# Redesigning a nanobody against TusC

The target was the bacterial sulfurtransferase complex subunit TusC, and the binder was a 125-residue nanobody (VHH). All structures and binding changes here came from computed predictions of each variant's interface; nothing was measured.

Target sequence: MGEKKVLINICKAPFGTTFYTEGLRAGVGASAGIDENIPTILFQSDGVFYCLKDVDRTDSLAYFQSFKGMETQLYAVKEDLDERSISEDELAADITVIPRQKAFELFQENDFNMDF

Starting design: QVQLVETGGGLVQAGGSLRLSCAASGRTFSLKLMAWFRQAPGTEREFVALILGKHATLYADSVKGRFVISRDNDKNMAYLQMNSLKSEDTAIYYCGASSRVRLGFGDIAEQFDYWGQGTQVTVSS

Residues are numbered sequentially along each chain, without an antibody numbering scheme.

The starting design sat on TusC mainly through two loops. In CDR2, L58 rested against target A13, F15, D46 and F49, A56 touched target I86, and T57 bonded to the backbone of target R84. In CDR3, V101, L103 and I108 gathered around target F15, backbone hydrogen bonds reached target P14, G16 and D56, and R102 formed a salt bridge with target D59. Framework K64 paired with target D46, although binder D61 and K64 also lay near like charges, target D46 and R84 respectively.

## 1. S99T

Binder S99, in CDR3, had no stable contact with TusC. The mutant's predicted grip neither tightened nor loosened, and the starting design remained the current lead. T99 made no steady contact either, so its extra methyl probably had little to act on. Binder H55 picked up contacts with target S85 and E90, without evident benefit.

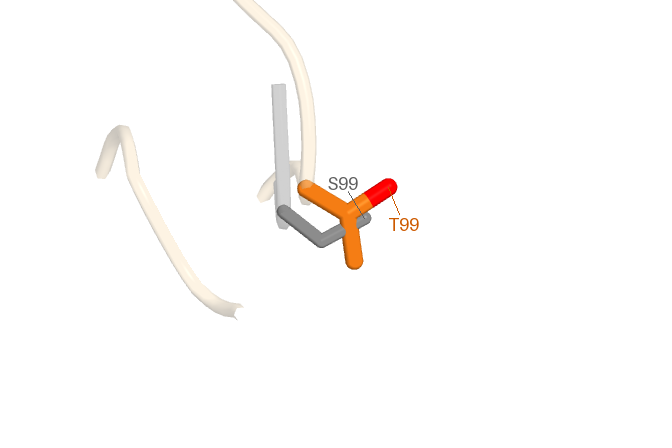
Close-up of S99T, with no target residue near enough to draw; in close-ups the old side chain is gray, the new one orange and target residues blue. Dashes in these pictures mark polar contacts in a single prediction; the text goes by what most predictions agree on, which may be fewer bonds.

## 2. G53R and T57I

Both changes fell in CDR2, where G53 had no steady partner and T57 shared a backbone hydrogen bond with target R84. With the pair in place, predicted affinity increased, and this mutant became the current lead. R53 found no lasting contact, and I57 kept the same bond. Isoleucine preserves threonine's branched shape, which suits an extended backbone, but the contacts did not explain the gain or assign it to either change.

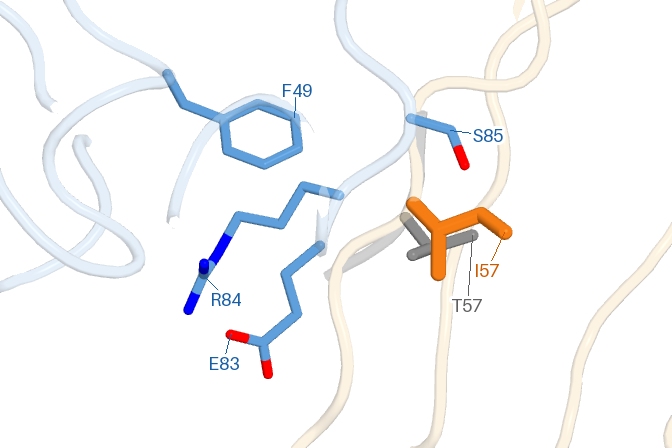
Close-up of T57I with target F49, E83, R84 and S85.

## 3. L58V and R102K

Binder L58 nestled among target A13, F15, D46 and F49, while binder R102 lay against target D56 and paired with target D59. The prediction placed this mutant far below the current lead. It could not be positioned reliably on TusC, so no new contacts could be read. Valine has less reach than leucine, and lysine offers fewer hydrogen bonds than arginine; either might have contributed.

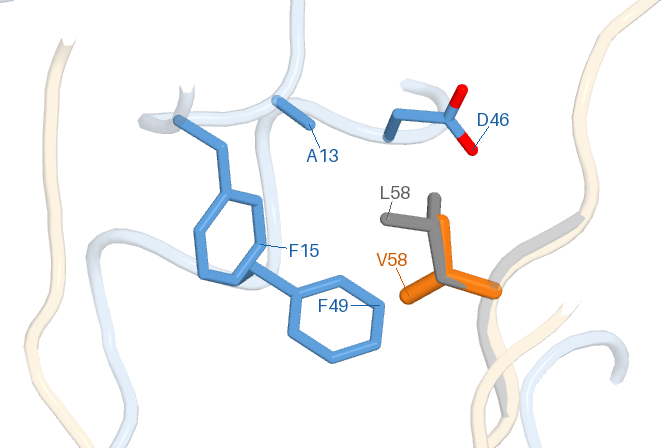
Close-up of L58V, laid onto the earlier design's pose, with target A13, F15, D46 and F49.

## 4. Y59R

Binder Y59, in CDR2, only grazed target D46. My read of the prediction was a gain in affinity, and R59 was carried forward. The arginine brushed target D46 and E83, while binder I57 settled against target R84 and binder A56 left target F49. A positive charge near two acidic residues plausibly helped, although no salt bridge appeared.

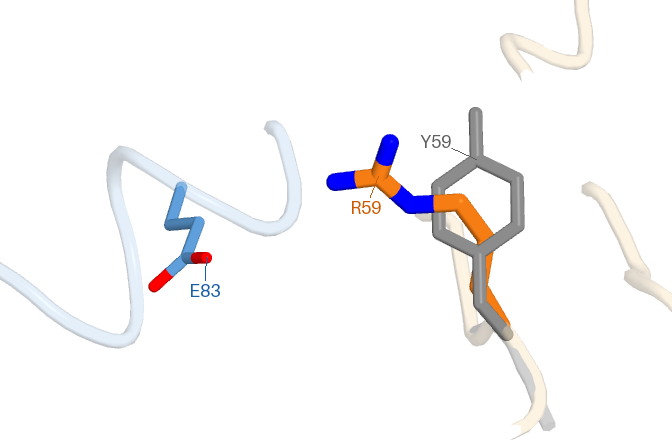
Close-up of Y59R with target E83.

## 5. I57E, R102Y and Q111I

In the current lead, I57 packed against target R84 and bonded to its backbone, R102 lay on target D56, and Q111 touched target F15. Modelled binding suffered, and the changes were dropped. All three positions kept those contacts, with new hydrogen bonds from E57 to target S85 and from Y102 to target D59. Binder L103, however, lost target Y50. The shift toward negative charge may have suited this acidic surface poorly, but no single change could be blamed.

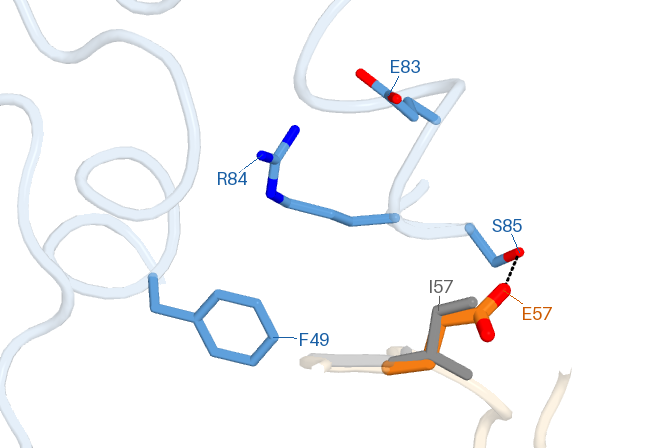
Close-up of I57E with target F49, E83, R84 and S85.

## 6. Q111R

Binder Q111, in CDR3, leaned on target F15. The computed grip was about the same with arginine, so the current lead stood. R111 still touched F15, a contact that either long side chain could presumably supply. Binder L103 traded target Y50 for target R57, and binder F105 reached target T18 and Y20, to no net advantage.

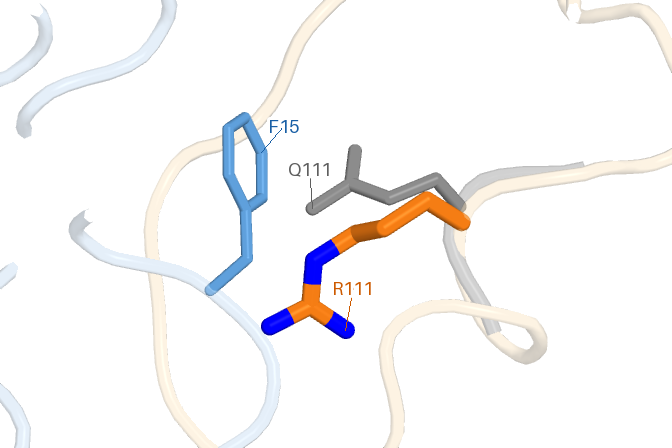
Close-up of Q111R with target F15.

## 7. G106N

Binder G106 made a backbone hydrogen bond with target G16. With asparagine there, affinity was expected to stay put, and glycine was retained. N106 made the same bond and added nothing. Asparagine can adopt some backbone angles otherwise typical of glycine, which may explain why it was tolerated.

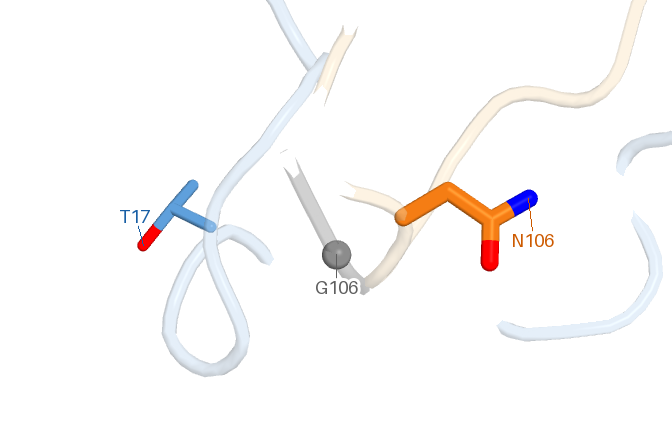
Close-up of G106N with target T17.

## 8. L58I and R59Y

Binder L58 touched target A13, F15, D46 and F49, and its neighbor R59 skimmed target D46 and E83. This mutant ranked far below the current lead in predicted binding, and no trustworthy pose emerged. Restoring tyrosine undid an earlier gain, but designs with Y59 had docked before. That cast suspicion on isoleucine, which branches closer to the backbone than leucine, though the pair was not separated.

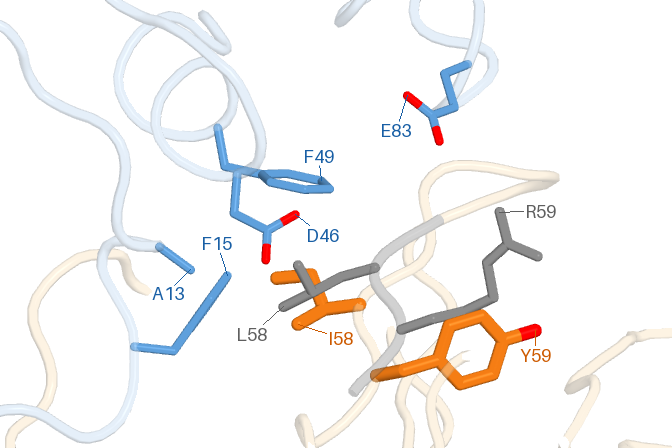
Close-up of L58I and R59Y with target A13, F15, D46, F49 and E83.

## 9. I57E, G104I and F105R

Binder I57 held target R84 through packing and a backbone bond. In CDR3, G104 bonded to the backbone of target P14, and F105 lightly touched target G16, T17 and D59. The prediction read as a loss in affinity, and the mutant was set aside.

E57 kept its hold on R84 and again bonded to target S85. I104 and R105 both engaged target Y20 and D59, but the bond to P14 disappeared. A bulky residue replacing glycine may have displaced the loop, although E57 had now appeared in two weaker mutants and was also suspect.

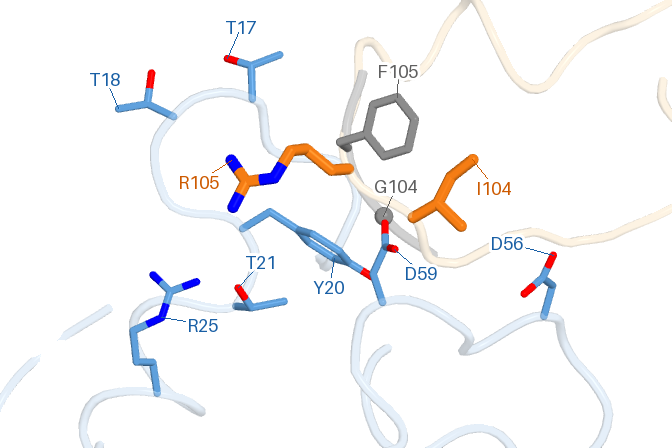
Close-up of G104I and F105R with target residues including T17, Y20, D56 and D59.

## 10. L52P and I108H

Binder L52 made glancing contact with target F49 and target L52, while binder I108 packed against target F15. Predicted binding suffered badly, and neither change was kept. P52 pressed on F49, H108 moved from F15 to target G16, and binder G106 lost its backbone bond to G16. Proline may have distorted CDR2, and the more polar histidine may have been a poor cover for F15; their shares were unknown.

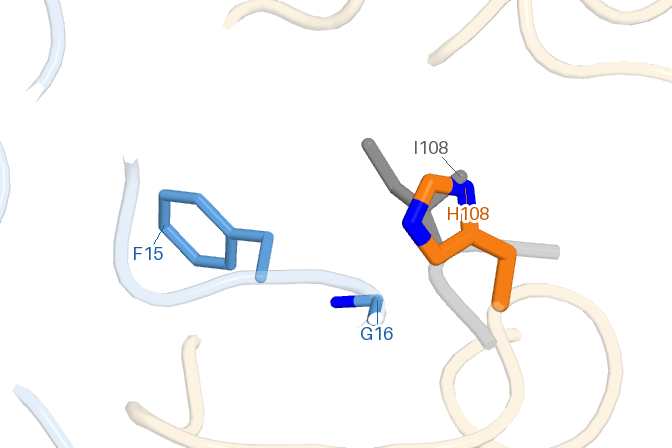
Close-up of I108H with target F15 and G16.

## 11. L103N

Binder L103 contacted target P14, F15, Y50 and V55 and bonded to the backbone of target D56. The modelled grip loosened, so leucine stayed. N103 kept the bond and P14 and reached target Y20, but gave up F15, Y50 and V55. The backbone bond to target G16 also passed from binder G106 to G104. A polar amide was probably a poor substitute for leucine in this hydrophobic patch.

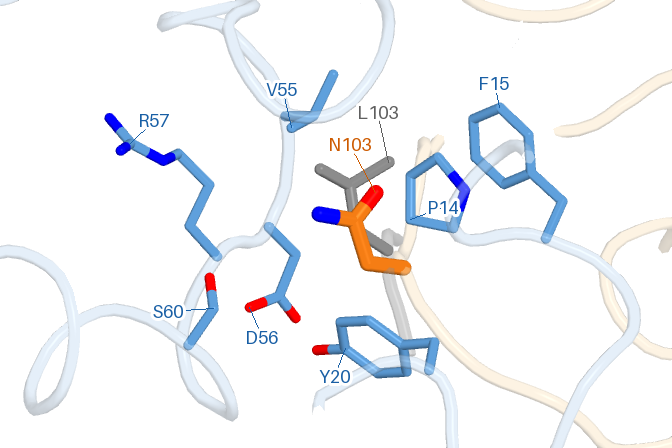
Close-up of L103N with target residues including P14, F15, Y20, V55 and D56.

## 12. L52I

Binder L52 sat at the fringe of target F49 and target L52. With isoleucine, expected affinity decreased, and the current lead was unchanged. I52 packed against F49, binder R53 gained a salt bridge with target E90, and binder R53 and H55 bonded to the target backbone at D54 and S85, respectively. Yet binder A56 lost target I86. The altered branching may have shifted CDR2 into a poorer fit despite the added polar contacts.

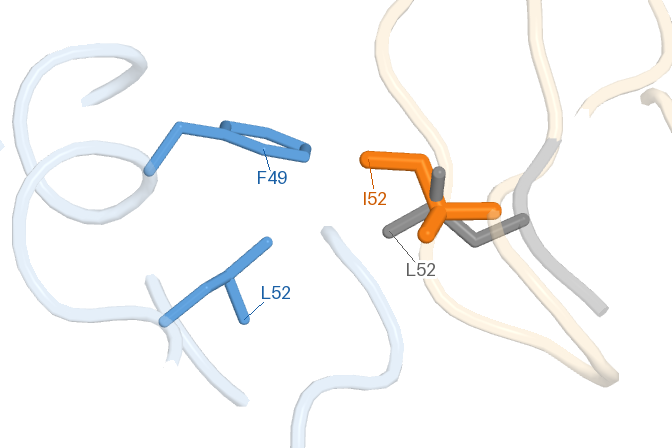
Close-up of L52I with target F49 and L52.

## 13. L50D and G104P

Binder L50 lay just within reach of target F49, and binder G104 bonded to the backbone of target P14. The calculation put this mutant far below the current lead and gave no dependable pose. Aspartate would place a charge beside an aromatic ring, while proline restricts the backbone and lacks the amide hydrogen needed to donate a bond. Either could have disrupted docking.

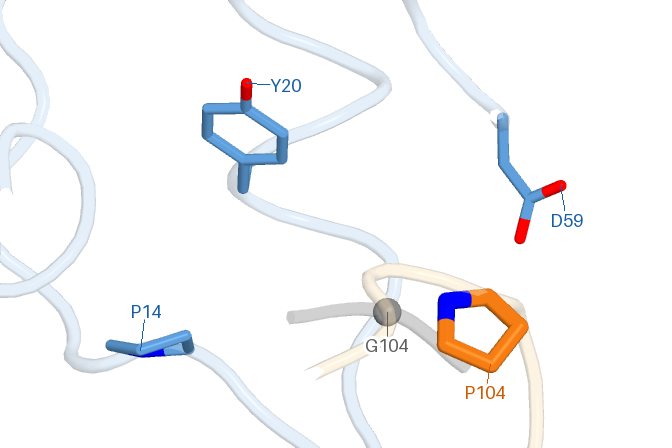
Close-up of G104P with target P14, Y20 and D59.

## 14. L58P

This change alone replaced the binder leucine lying among target A13, F15, D46 and F49. I read the prediction as a large loss in affinity, and L58 was retained. P58 touched A13 and D46 but neither aromatic ring. Binder I57 lost target R84 and binder A56 lost target I86, while binder H55 moved onto target F49, R84 and I86. Proline apparently both underfilled the site and rearranged CDR2.

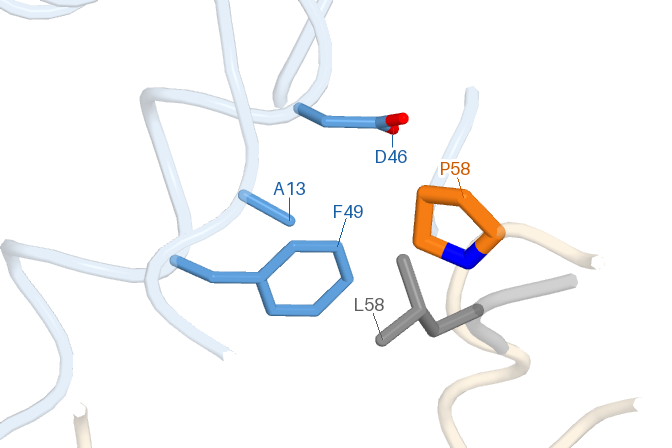
Close-up of L58P, with the old binder laid onto the new pose, showing target A13, D46 and F49.

## 15. L58I, F105W and G106A

Binder L58 had its usual partners, target A13, F15, D46 and F49. Binder F105 grazed target G16, T17 and D59, and binder G106 bonded to the backbone of G16. Computed binding suffered heavily, and the mutant was discarded.

I58 kept the aromatic rings but lost A13 and D46. W105 and A106 both bonded to the backbone of G16, and A106 also to that of T17. Poorer filling at position 58 would fit the other results there, though the CDR3 changes could have contributed.

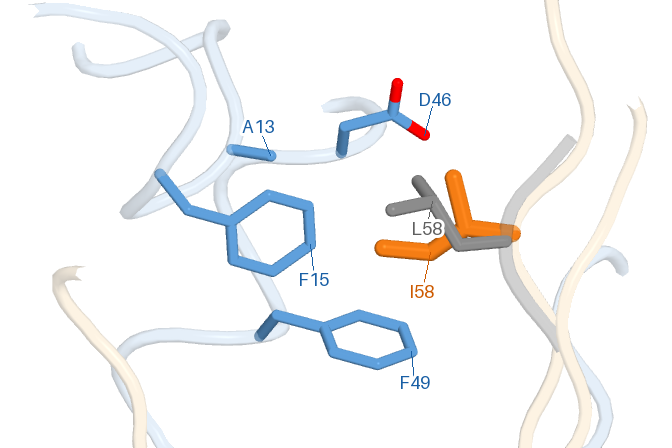
Close-up of L58I with target A13, F15, D46 and F49.

## 16. K32R, A109E and F112I

None of binder K32 in CDR1 or A109 and F112 in CDR3 touched TusC consistently. The predicted grip tightened, and this mutant became the current lead. The new residues also made no steady contact, but binder L50 now packed against target F49. An indirect adjustment of the loops was possible, though no individual change could be credited.

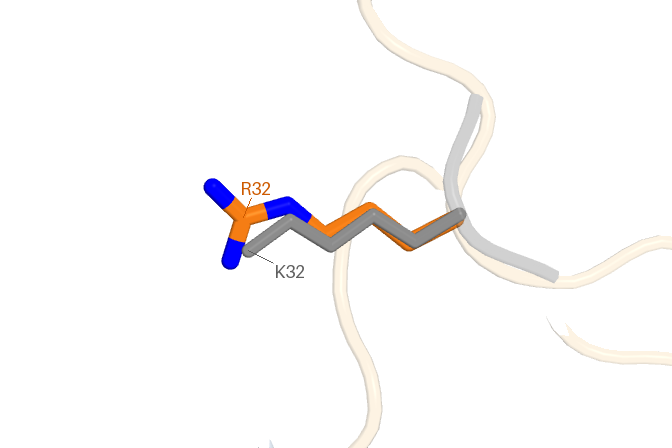
Close-up of K32R, with no target residue near enough to draw.

## 17. F105I

In the current lead, binder F105 only brushed target D59. With isoleucine, predicted affinity held about steady, and the change was not adopted. I105 packed against D59, but a hydrocarbon offers a carboxylate little, which may be why closer contact brought no gain.

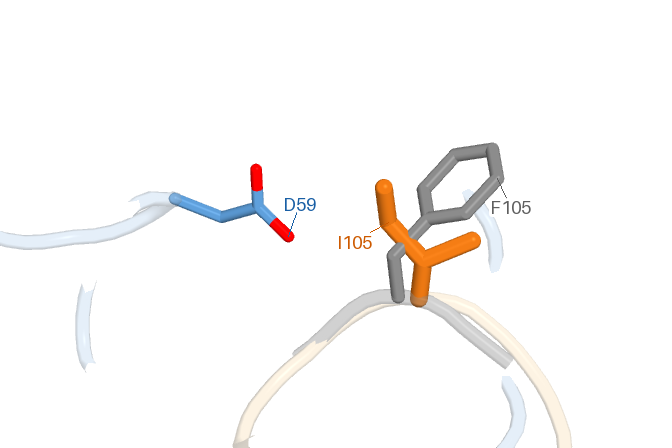
Close-up of F105I with target D59.

## 18. V101Y

Binder V101 rested on target V55 and bonded to the backbone of target D56. The prediction placed the mutant below the current lead, so valine stayed. Y101 kept both contacts and added target F15 and F49, but binder L103 lost F15 and binder L50 lost F49. The large ring seemed to take over its neighbors' contacts, at a net cost.

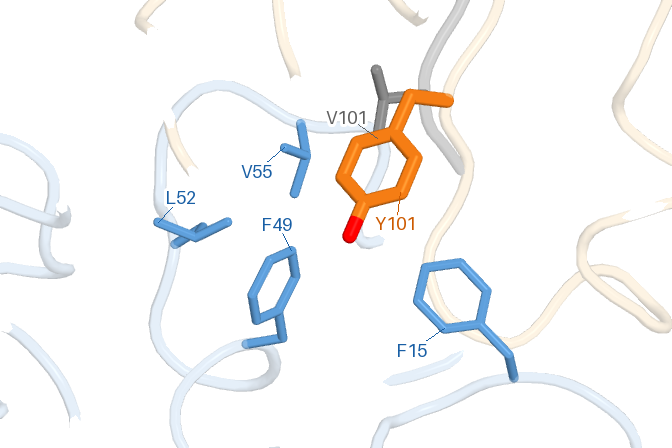
Close-up of V101Y with target F15, F49, L52 and V55.

## The final design

The best design overall was mutant 16, carrying K32R, G53R, T57I, Y59R, A109E and F112I. Its predicted binding was far better than the start's, and its interface was modelled with confidence.

Final sequence: QVQLVETGGGLVQAGGSLRLSCAASGRTFSLRLMAWFRQAPGTEREFVALILRKHAILRADSVKGRFVISRDNDKNMAYLQMNSLKSEDTAIYYCGASSRVRLGFGDIEEQIDYWGQGTQVTVSS

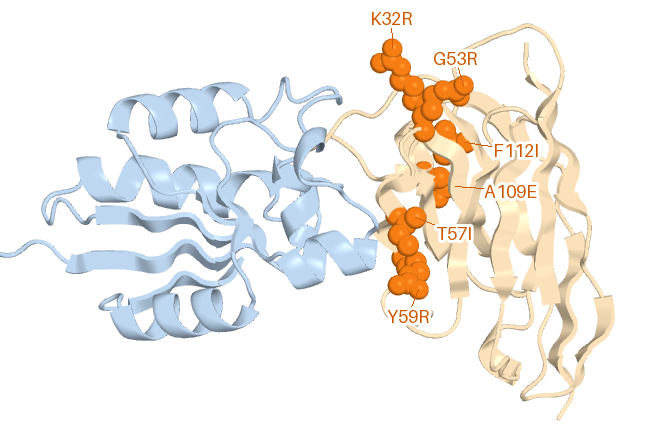
The whole final complex, with the target pale blue, the binder pale orange and side chains that differ from the start as orange spheres.

## What TusC wants from a binder

The predictions favored aliphatic side chains around target F15, F49, Y50 and V55. Binder positions 58 and 103 carried this packing, and both preferred leucine to the alternatives tried. Every mutant replacing L58 fared far worse, although only proline was tested alone. Valine at 101 and leucine at 52 also beat their replacements, while binder L50 and I108 completed the cover of target F49 and F15.

The favored designs kept backbone bonds from binder I57 to target R84, V101 and L103 to target D56, G104 to target P14, and G106 to target G16. Positive side chains suited the acidic rim: binder R59 lay near target D46 and E83, and binder K54, K64 and R102 paired with target D54, D46 and D59, respectively. Binder positions 99, 105, 106 and 111 tolerated the single changes tried.

The predictions argued against proline at binder 58, a polar residue at 103 and a large ring at 101. Less certainly, because they came with other changes, they disfavored acids at binder 50 and 57, proline at 52, histidine at 108 and replacement of G104. Added contacts were a poor guide to predicted affinity when they came at the expense of existing hydrophobic packing.